A tyrosine on one helix of a Paenibacillus dienelactone hydrolase domain-containing protein stands out in the site targeted here. Around it lie glutamates, a leucine, a methionine, two arginines and a loop bearing proline and serine.

Target sequence: MISMDKKSDTVIVVLHEIYGINQHMQHMCKLLSDQGYDVICPDLLGRETPFDYSQEEAAYLNFMENVGFAHASSQIKSLLLSIRDRYKKICIVGFSIGATIAWLCSEEKGIDGIVGFYGSRIRNYLELTPQCPTLLFFPQEEPSFDVDELISTLDHHHNVSAYQCNGQHGFSDPYSSRYHVHSAQKTLNEMLEFFREKVTIHE

Starting 76-residue minibinder: SNYKRYTMEDAEAAGTDPAKNQAILDSMRNQLRDAGLENDPEARTLLAKMEFANEYGSYPGYLEAFRRLLALVAAQ

Computed backbone of the complex, before any changes:
Amino acid sequence: MISMDKKSDTVIVVLHEIYGINQHMQHMCKLLSDQGYDVICPDLLGRETPFDYSQEEAAYLNFMENVGFAHASSQIKSLLLSIRDRYKKICIVGFSIGATIAWLCSEEKGIDGIVGFYGSRIRNYLELTPQCPTLLFFPQEEPSFDVDELISTLDHHHNVSAYQCNGQHGFSDPYSSRYHVHSAQKTLNEMLEFFREKVTIHE
Amino acid sequence: SNYKRYTMEDAEAAGTDPAKNQAILDSMRNQLRDAGLENDPEARTLLAKMEFANEYGSYPGYLEAFRRLLALVAAQ
């Protein structure tokens, strides 16, 4: 688990990909901590040993067989409840499976903002209605579904802003071969602005 | 229950079509449930491999996982 204390009134909960807490997650947590937020990145795998990118299938199978979205989202809901009294504002950012887990938590009370990167399985939970502002970024294409169609459906949600970006699934990860520098920088800046707007309004 | 069951020929003909591949995967999930294999460790692993291959666009892997699942269902 990563835990960074800046003595902030705001915490960002960072939800990792199938690989676990890797260099991408460490980089993201440091970036958010440098903005002055408290940061928590829980270990959803229960291993504390991340998978390499070369182990993509093994990482996916481990998540689906030994963790699962229902169990992972239940763990995050428990975490949110446990920190509820420590912070005025609680935001979540999730990547891949972490974005879908953030979406599965989106009806919970006490969340002030959600950012999700390439949460492909959000398509399976479209009945949910986020109770907070929710900002979603998707790649240009996904092999398993029509991204344009998913974004069109998500645009009907009152709290949801969904955007399609150049690049592939994983475009924001500077340690991945799928990194797309322009899309990563643009979406990072939009995420930081989103968090500043949600966490600086103290009324 | 009422759902279309697919053959290897159907899966090969589907190619990379996302809607057809999702339908085949959903049908296999139903077949596993009806065969009493929903909690079988081998069936769960093969279904997860089929889902991975579908999600990541690895169509040789998708077809191989489907073939093995069909064999597992047929053995019941």

All structures and changes in binding described here are predicted, not measured.

The starting binder meets the target mainly through its third helix. There, Glu51, Phe52 and Tyr56 gather around the target's Tyr60, while Glu55 forms salt bridges with the target's Arg121 and Arg123. From the second helix, Pro18 rests on the target's Ser144. Every mutation is in the binder, and each variant is compared with the parent, the best design so far.

Q: Phe52, in the third helix, lies against the target's Glu56, Glu57 and Tyr60. How would Phe52→Met change the binder's engagement with the target?

A: It greatly weakens predicted engagement, and no reliable bound arrangement emerges. A flexible methionine may be a poor substitute for a flat, rigid ring on this surface. The parent stays.

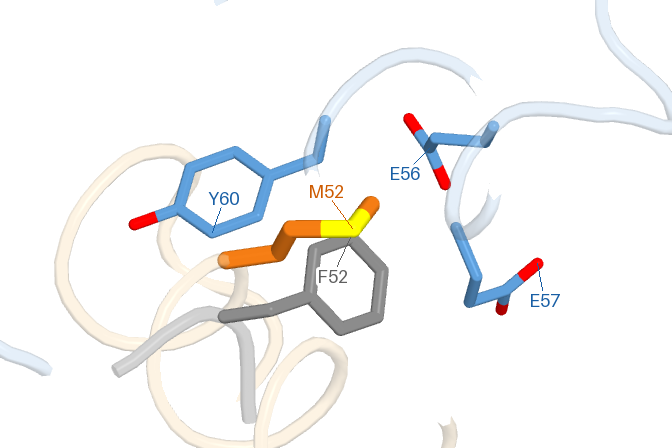
Phe52→Met, with the old side chain in gray, the new one in orange, and target Glu56, Glu57 and Tyr60 in blue. In every panel, a dashed line is a polar contact in that particular model; only those that persist from model to model count as bonds in the text.

Q: Asn54, in the third helix, only grazes the target's Pro143 and Ser144. Judge the Asn54→His variant: does binding drop?

A: No, predicted binding climbs. His54 settles against target Ser144, and its larger ring probably covers this loop better than the amide does. This variant becomes the parent.

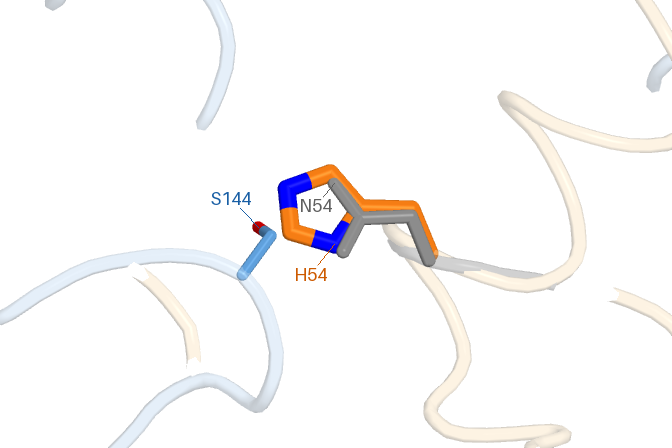
Asn54→His beside target Ser144.

Q: Pro18, in the second helix, now rests on the target's Pro143 and Ser144. Does Pro18→Thr enhance binding?

A: No, it reduces predicted binding. Thr18 hydrogen-bonds to the backbone of target Pro143 and contacts Ser144 and Phe145. The new bond apparently does not make up for the fit of proline's rigid ring against Pro143. Proline stays.

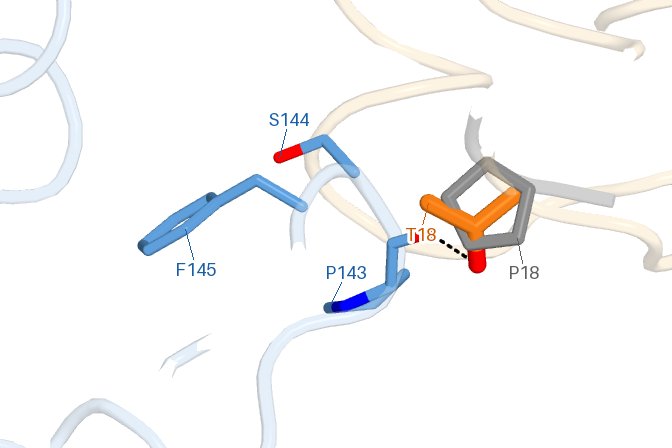
Pro18→Thr with target Pro143, Ser144 and Phe145.

Q: Glu38, in a binder loop, makes no lasting target contact, while Ala48, in the third helix, touches the target's Leu61 and Glu65. Would Glu38→Asp with Ala48→Val hurt how the binder sticks?

A: No, the pair is predicted to help. Asp38 still has no steady partner, whereas Val48 nestles against target Tyr60, Leu61 and Met64. Fuller coverage of this hydrophobic patch is the likely reason, though neither mutation is tested alone. Both carry forward with His54.

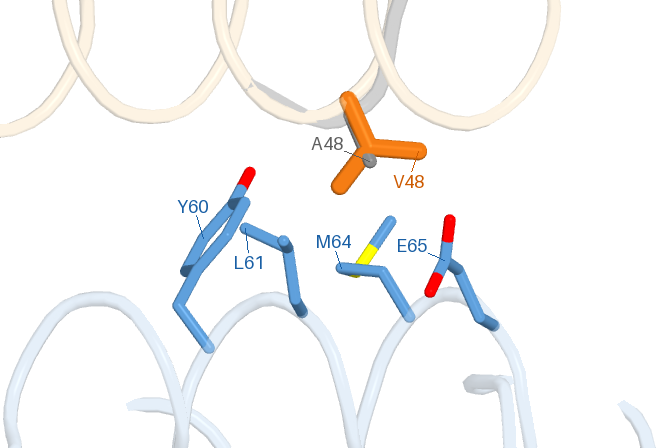
Ala48→Val with target Tyr60, Leu61, Met64 and Glu65.

Q: In this parent, Phe52 still meets the target's Glu56, Glu57 and Tyr60. How would Phe52→Asp change engagement?

A: Modelled engagement weakens sharply, and the binder cannot be placed with confidence. Aspartate removes the ring and would bring negative charge near two target glutamates, both plausibly costly. The parent is unchanged.

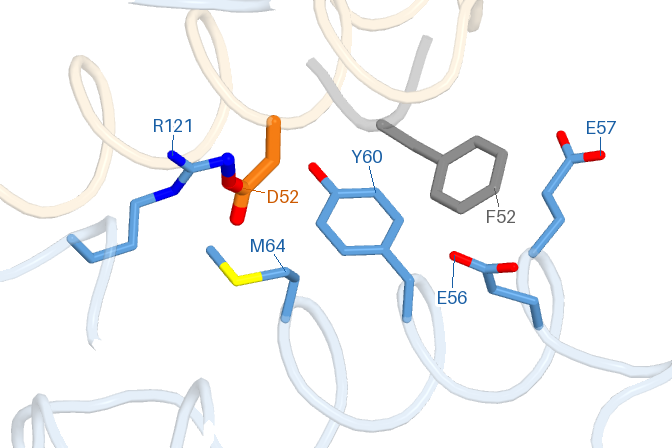
Phe52→Asp with target Glu56, Glu57, Tyr60, Met64 and Arg121.

Q: Glu55, in the third helix, now forms a salt bridge with the target's Arg123 and a hydrogen bond with its Ser144. Judge Glu55→Met: does binding drop?

A: Yes, predicted binding drops steeply. Met55 leans on target Tyr60 and Arg121, but both polar links vanish, and binder Tyr56 loses its contact with Tyr60. Nonpolar contact seems unable to replace the carboxylate's bonds, so Glu55 stays.

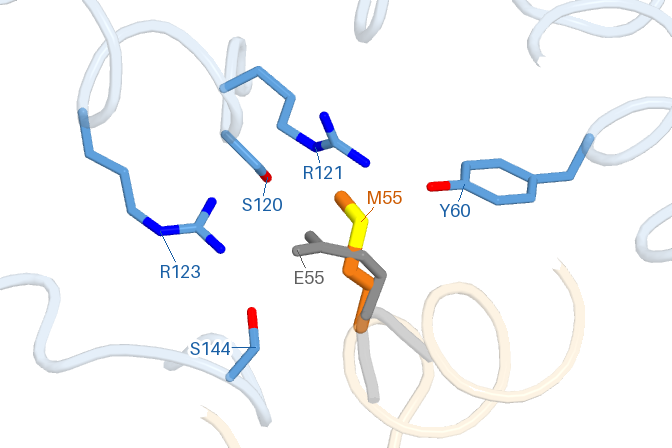
Glu55→Met with target Tyr60, Arg121, Arg123 and Ser144.

Q: Arg44, in the third helix, just brushes the target's Glu65. Does Arg44→Phe enhance binding?

A: No, computed binding is essentially unaltered. Phe44 makes fuller contact with Glu65, but a nonpolar ring probably gains little from a charged residue at the edge of the site. The parent keeps arginine.

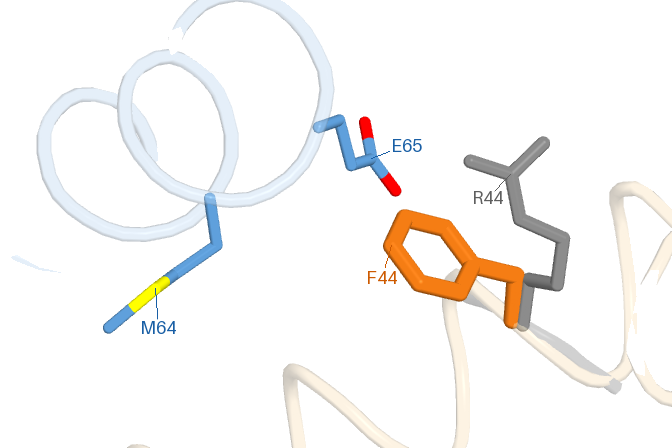
Arg44→Phe near target Met64 and Glu65.

Q: Phe52 sets its ring against the target's Glu56, Glu57 and Tyr60. Would Phe52→Arg hurt how the binder sticks?

A: Yes, it is predicted to hurt badly, leaving no dependable model of the complex. A positive charge might seem suited to two glutamates, but the result suggests that the ring's shape and packing matter more here. Phenylalanine remains.

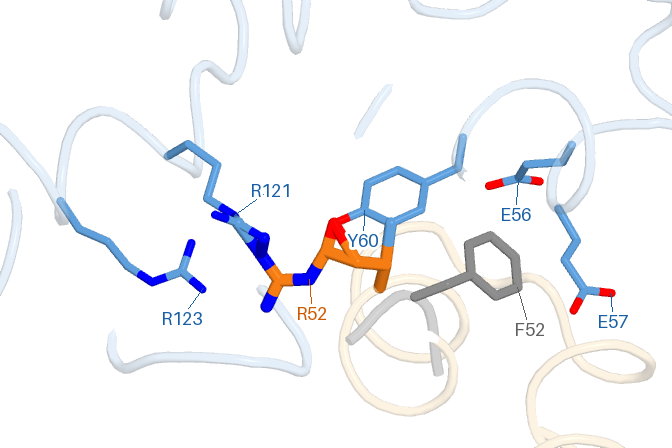
Phe52→Arg with target Glu56, Glu57, Tyr60, Arg121 and Arg123.

Q: In the third helix, His54 touches the target's Ser144, and Tyr56 touches the target's Glu56 and Tyr60. How would His54→Asp with Tyr56→Phe change engagement?

A: The pair weakens predicted engagement. Both new residues keep those partners, but binder Pro18 loses contact with target Pro143. Removing histidine may unsettle the fit along that loop, although the missing tyrosine hydroxyl could also contribute. Neither mutation is kept.

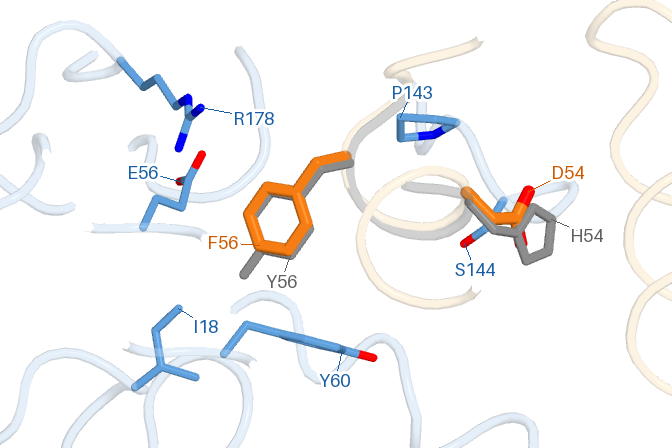
His54→Asp and Tyr56→Phe with target residues including Glu56, Tyr60, Pro143 and Ser144.

Q: Gln22, in the second helix, skims the target's Arg123 and Ser144, the two residues bonded to binder Glu55. Judge Gln22→Glu with Glu55→Thr: does binding drop?

A: Yes, computed binding falls a long way. Glu22 forms a salt bridge with Arg123, but the short Thr55 scarcely reaches target Tyr60, Arg121, Pro143 and Ser144. A bridge from elsewhere apparently cannot stand in for Glu55, though the two mutations' effects are not separated. The parent stands.

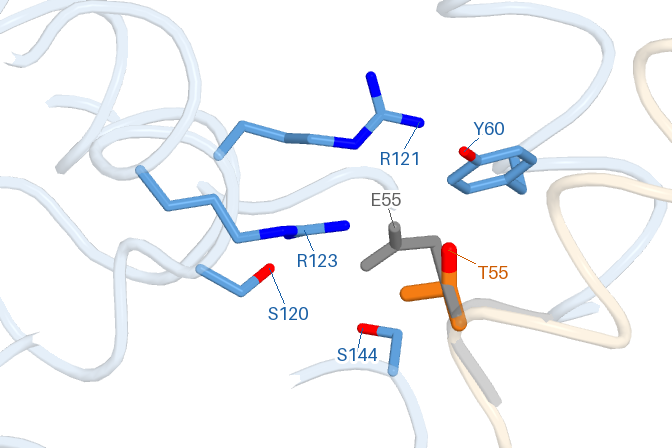
Glu55→Thr with target Tyr60, Arg121, Arg123 and Ser144.

Q: Pro18 sits against the target's Pro143 and Ser144. Does Pro18→Val enhance binding?

A: No, it reduces modelled binding and is set aside. Val18 contacts target Ser144 and Phe145 but not Pro143. As with threonine, reaching Phe145 seems a poor trade for proline's fit.

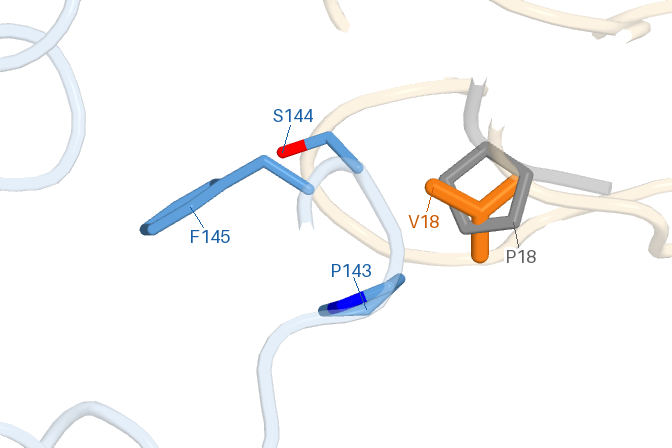
Pro18→Val with target Pro143, Ser144 and Phe145.

Q: Phe52 contacts the target's Glu56, Glu57 and Tyr60, as it does at the start. Would Phe52→Met hurt now that the parent carries Asp38, Val48 and His54?

A: Yes, it is again predicted to hurt greatly. This time Met52 keeps all three partners, and binder Glu51 gains packing against target Arg121. These contacts do not explain the loss, but the ring may offer a closer fit. Phe52 stays.

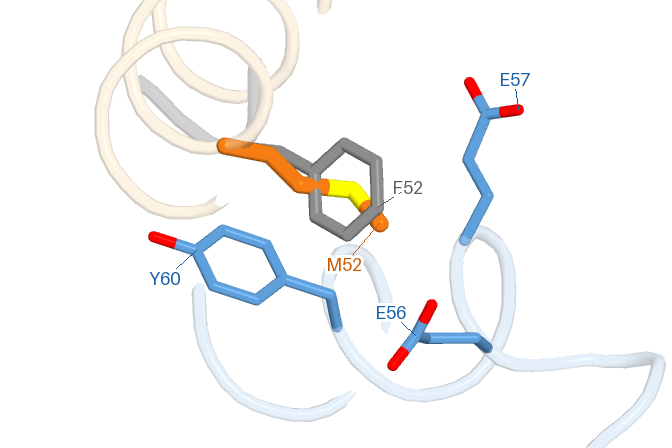
Phe52→Met with target Glu56, Glu57 and Tyr60.

Q: In the third helix, Lys49 lies on the target's Leu61, while Glu51 touches target Tyr60 and forms a salt bridge with Arg121. How would Lys49→Arg with Glu51→Ala change engagement?

A: Predicted engagement becomes much weaker. Arg49 still meets Leu61, but Ala51 hardly reaches Tyr60 or Arg121. Losing the glutamate's bridge and packing is the likelier cause, though the arginine may share the blame. Neither carries forward.

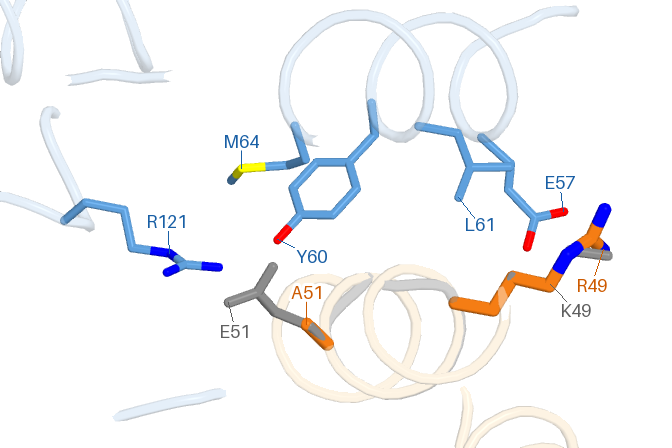
Lys49→Arg and Glu51→Ala with target Glu57, Tyr60, Leu61, Met64 and Arg121.

Q: Glu51 rests on the target's Tyr60 and pairs with its Arg121. Judge Glu51→Tyr: does binding drop?

A: Yes, it is predicted to drop heavily. Tyr51 makes only glancing contact with either partner. Binder Lys49 gains a salt bridge to target Glu57, while binder Pro18 slips off target Pro143. Bulk appears to be no substitute for the charge pair, and Glu51 remains.

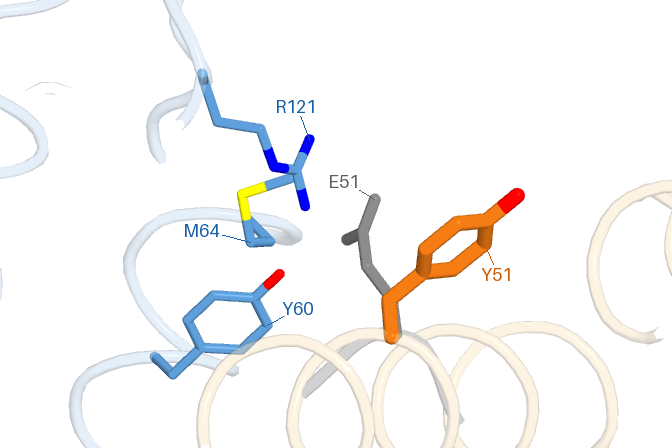
Glu51→Tyr with target Tyr60, Met64 and Arg121.

Q: Pro18 meets the target loop at Pro143 and Ser144. Does Pro18→Asp enhance binding?

A: No, it greatly reduces predicted binding. Asp18 gains a salt bridge with target Arg123 and touches Ser144 and Phe145, but leaves Pro143. Besides losing proline's fit, it may pay for drawing a charge out of water. The parent keeps proline.

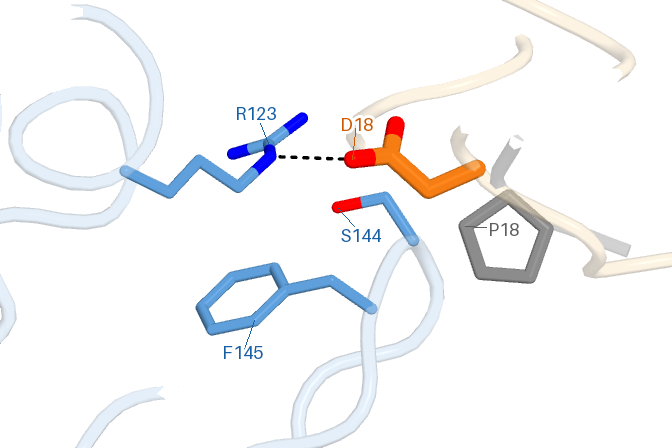
Pro18→Asp, with the old binder laid onto the new pose, beside target Arg123, Ser144 and Phe145.

Q: Lys49 lies along the target's Leu61. Would Lys49→Tyr hurt how the binder sticks?

A: Yes, it is expected to hurt severely. The bound arrangement is too uncertain for contacts to explain why. Perhaps a bulky ring fits poorly where slender lysine lies, or the positive charge is useful near target Glu57. Lysine stays.

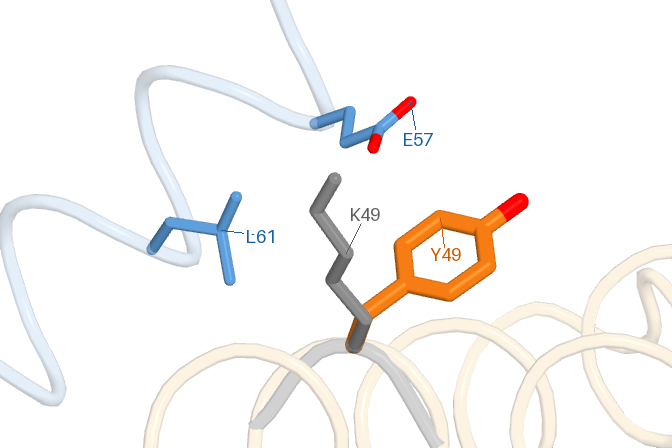
Lys49→Tyr with target Glu57 and Leu61.

The best design overall carries Glu38→Asp, Ala48→Val and Asn54→His. It is predicted to bind far better than the start, with a confidently modelled interface.

Final sequence: SNYKRYTMEDAEAAGTDPAKNQAILDSMRNQLRDAGLDNDPEARTLLVKMEFAHEYGSYPGYLEAFRRLLALVAAQ

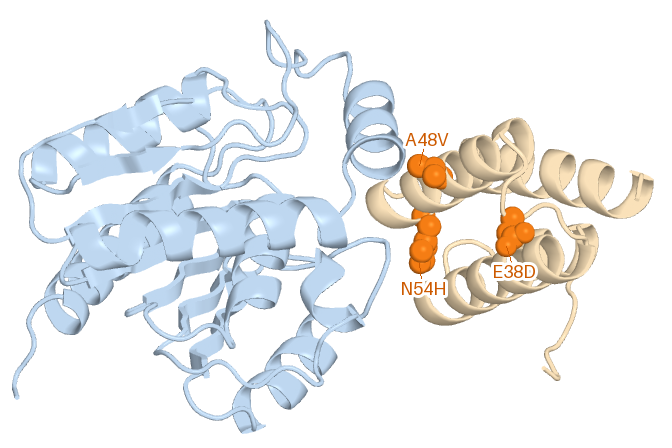
The final complex, with the target in pale blue, the binder in pale orange, and side chains that differ from the start as orange spheres.

The predictions favor a binder helix that surrounds the target's Tyr60 and pairs with its arginines. Binder position 52 calls for phenylalanine over methionine or either charge tried. Positions 51 and 55 call for glutamates, which reach target Arg121 and Arg123 respectively. Valine at 48, tested only alongside Asp38, appears to suit the patch formed by target Tyr60, Leu61 and Met64, and lysine is preferred at 49. Binder Tyr56 adds contact with Tyr60, and Thr45, never varied, hydrogen-bonds to target Glu65.

Against the target's Pro143 and Ser144 loop, the predictions favor proline at binder position 18 and histidine at 54. They argue against giving up that proline, the phenylalanine ring or either glutamate, even when the variant gains a hydrogen bond or salt bridge in return.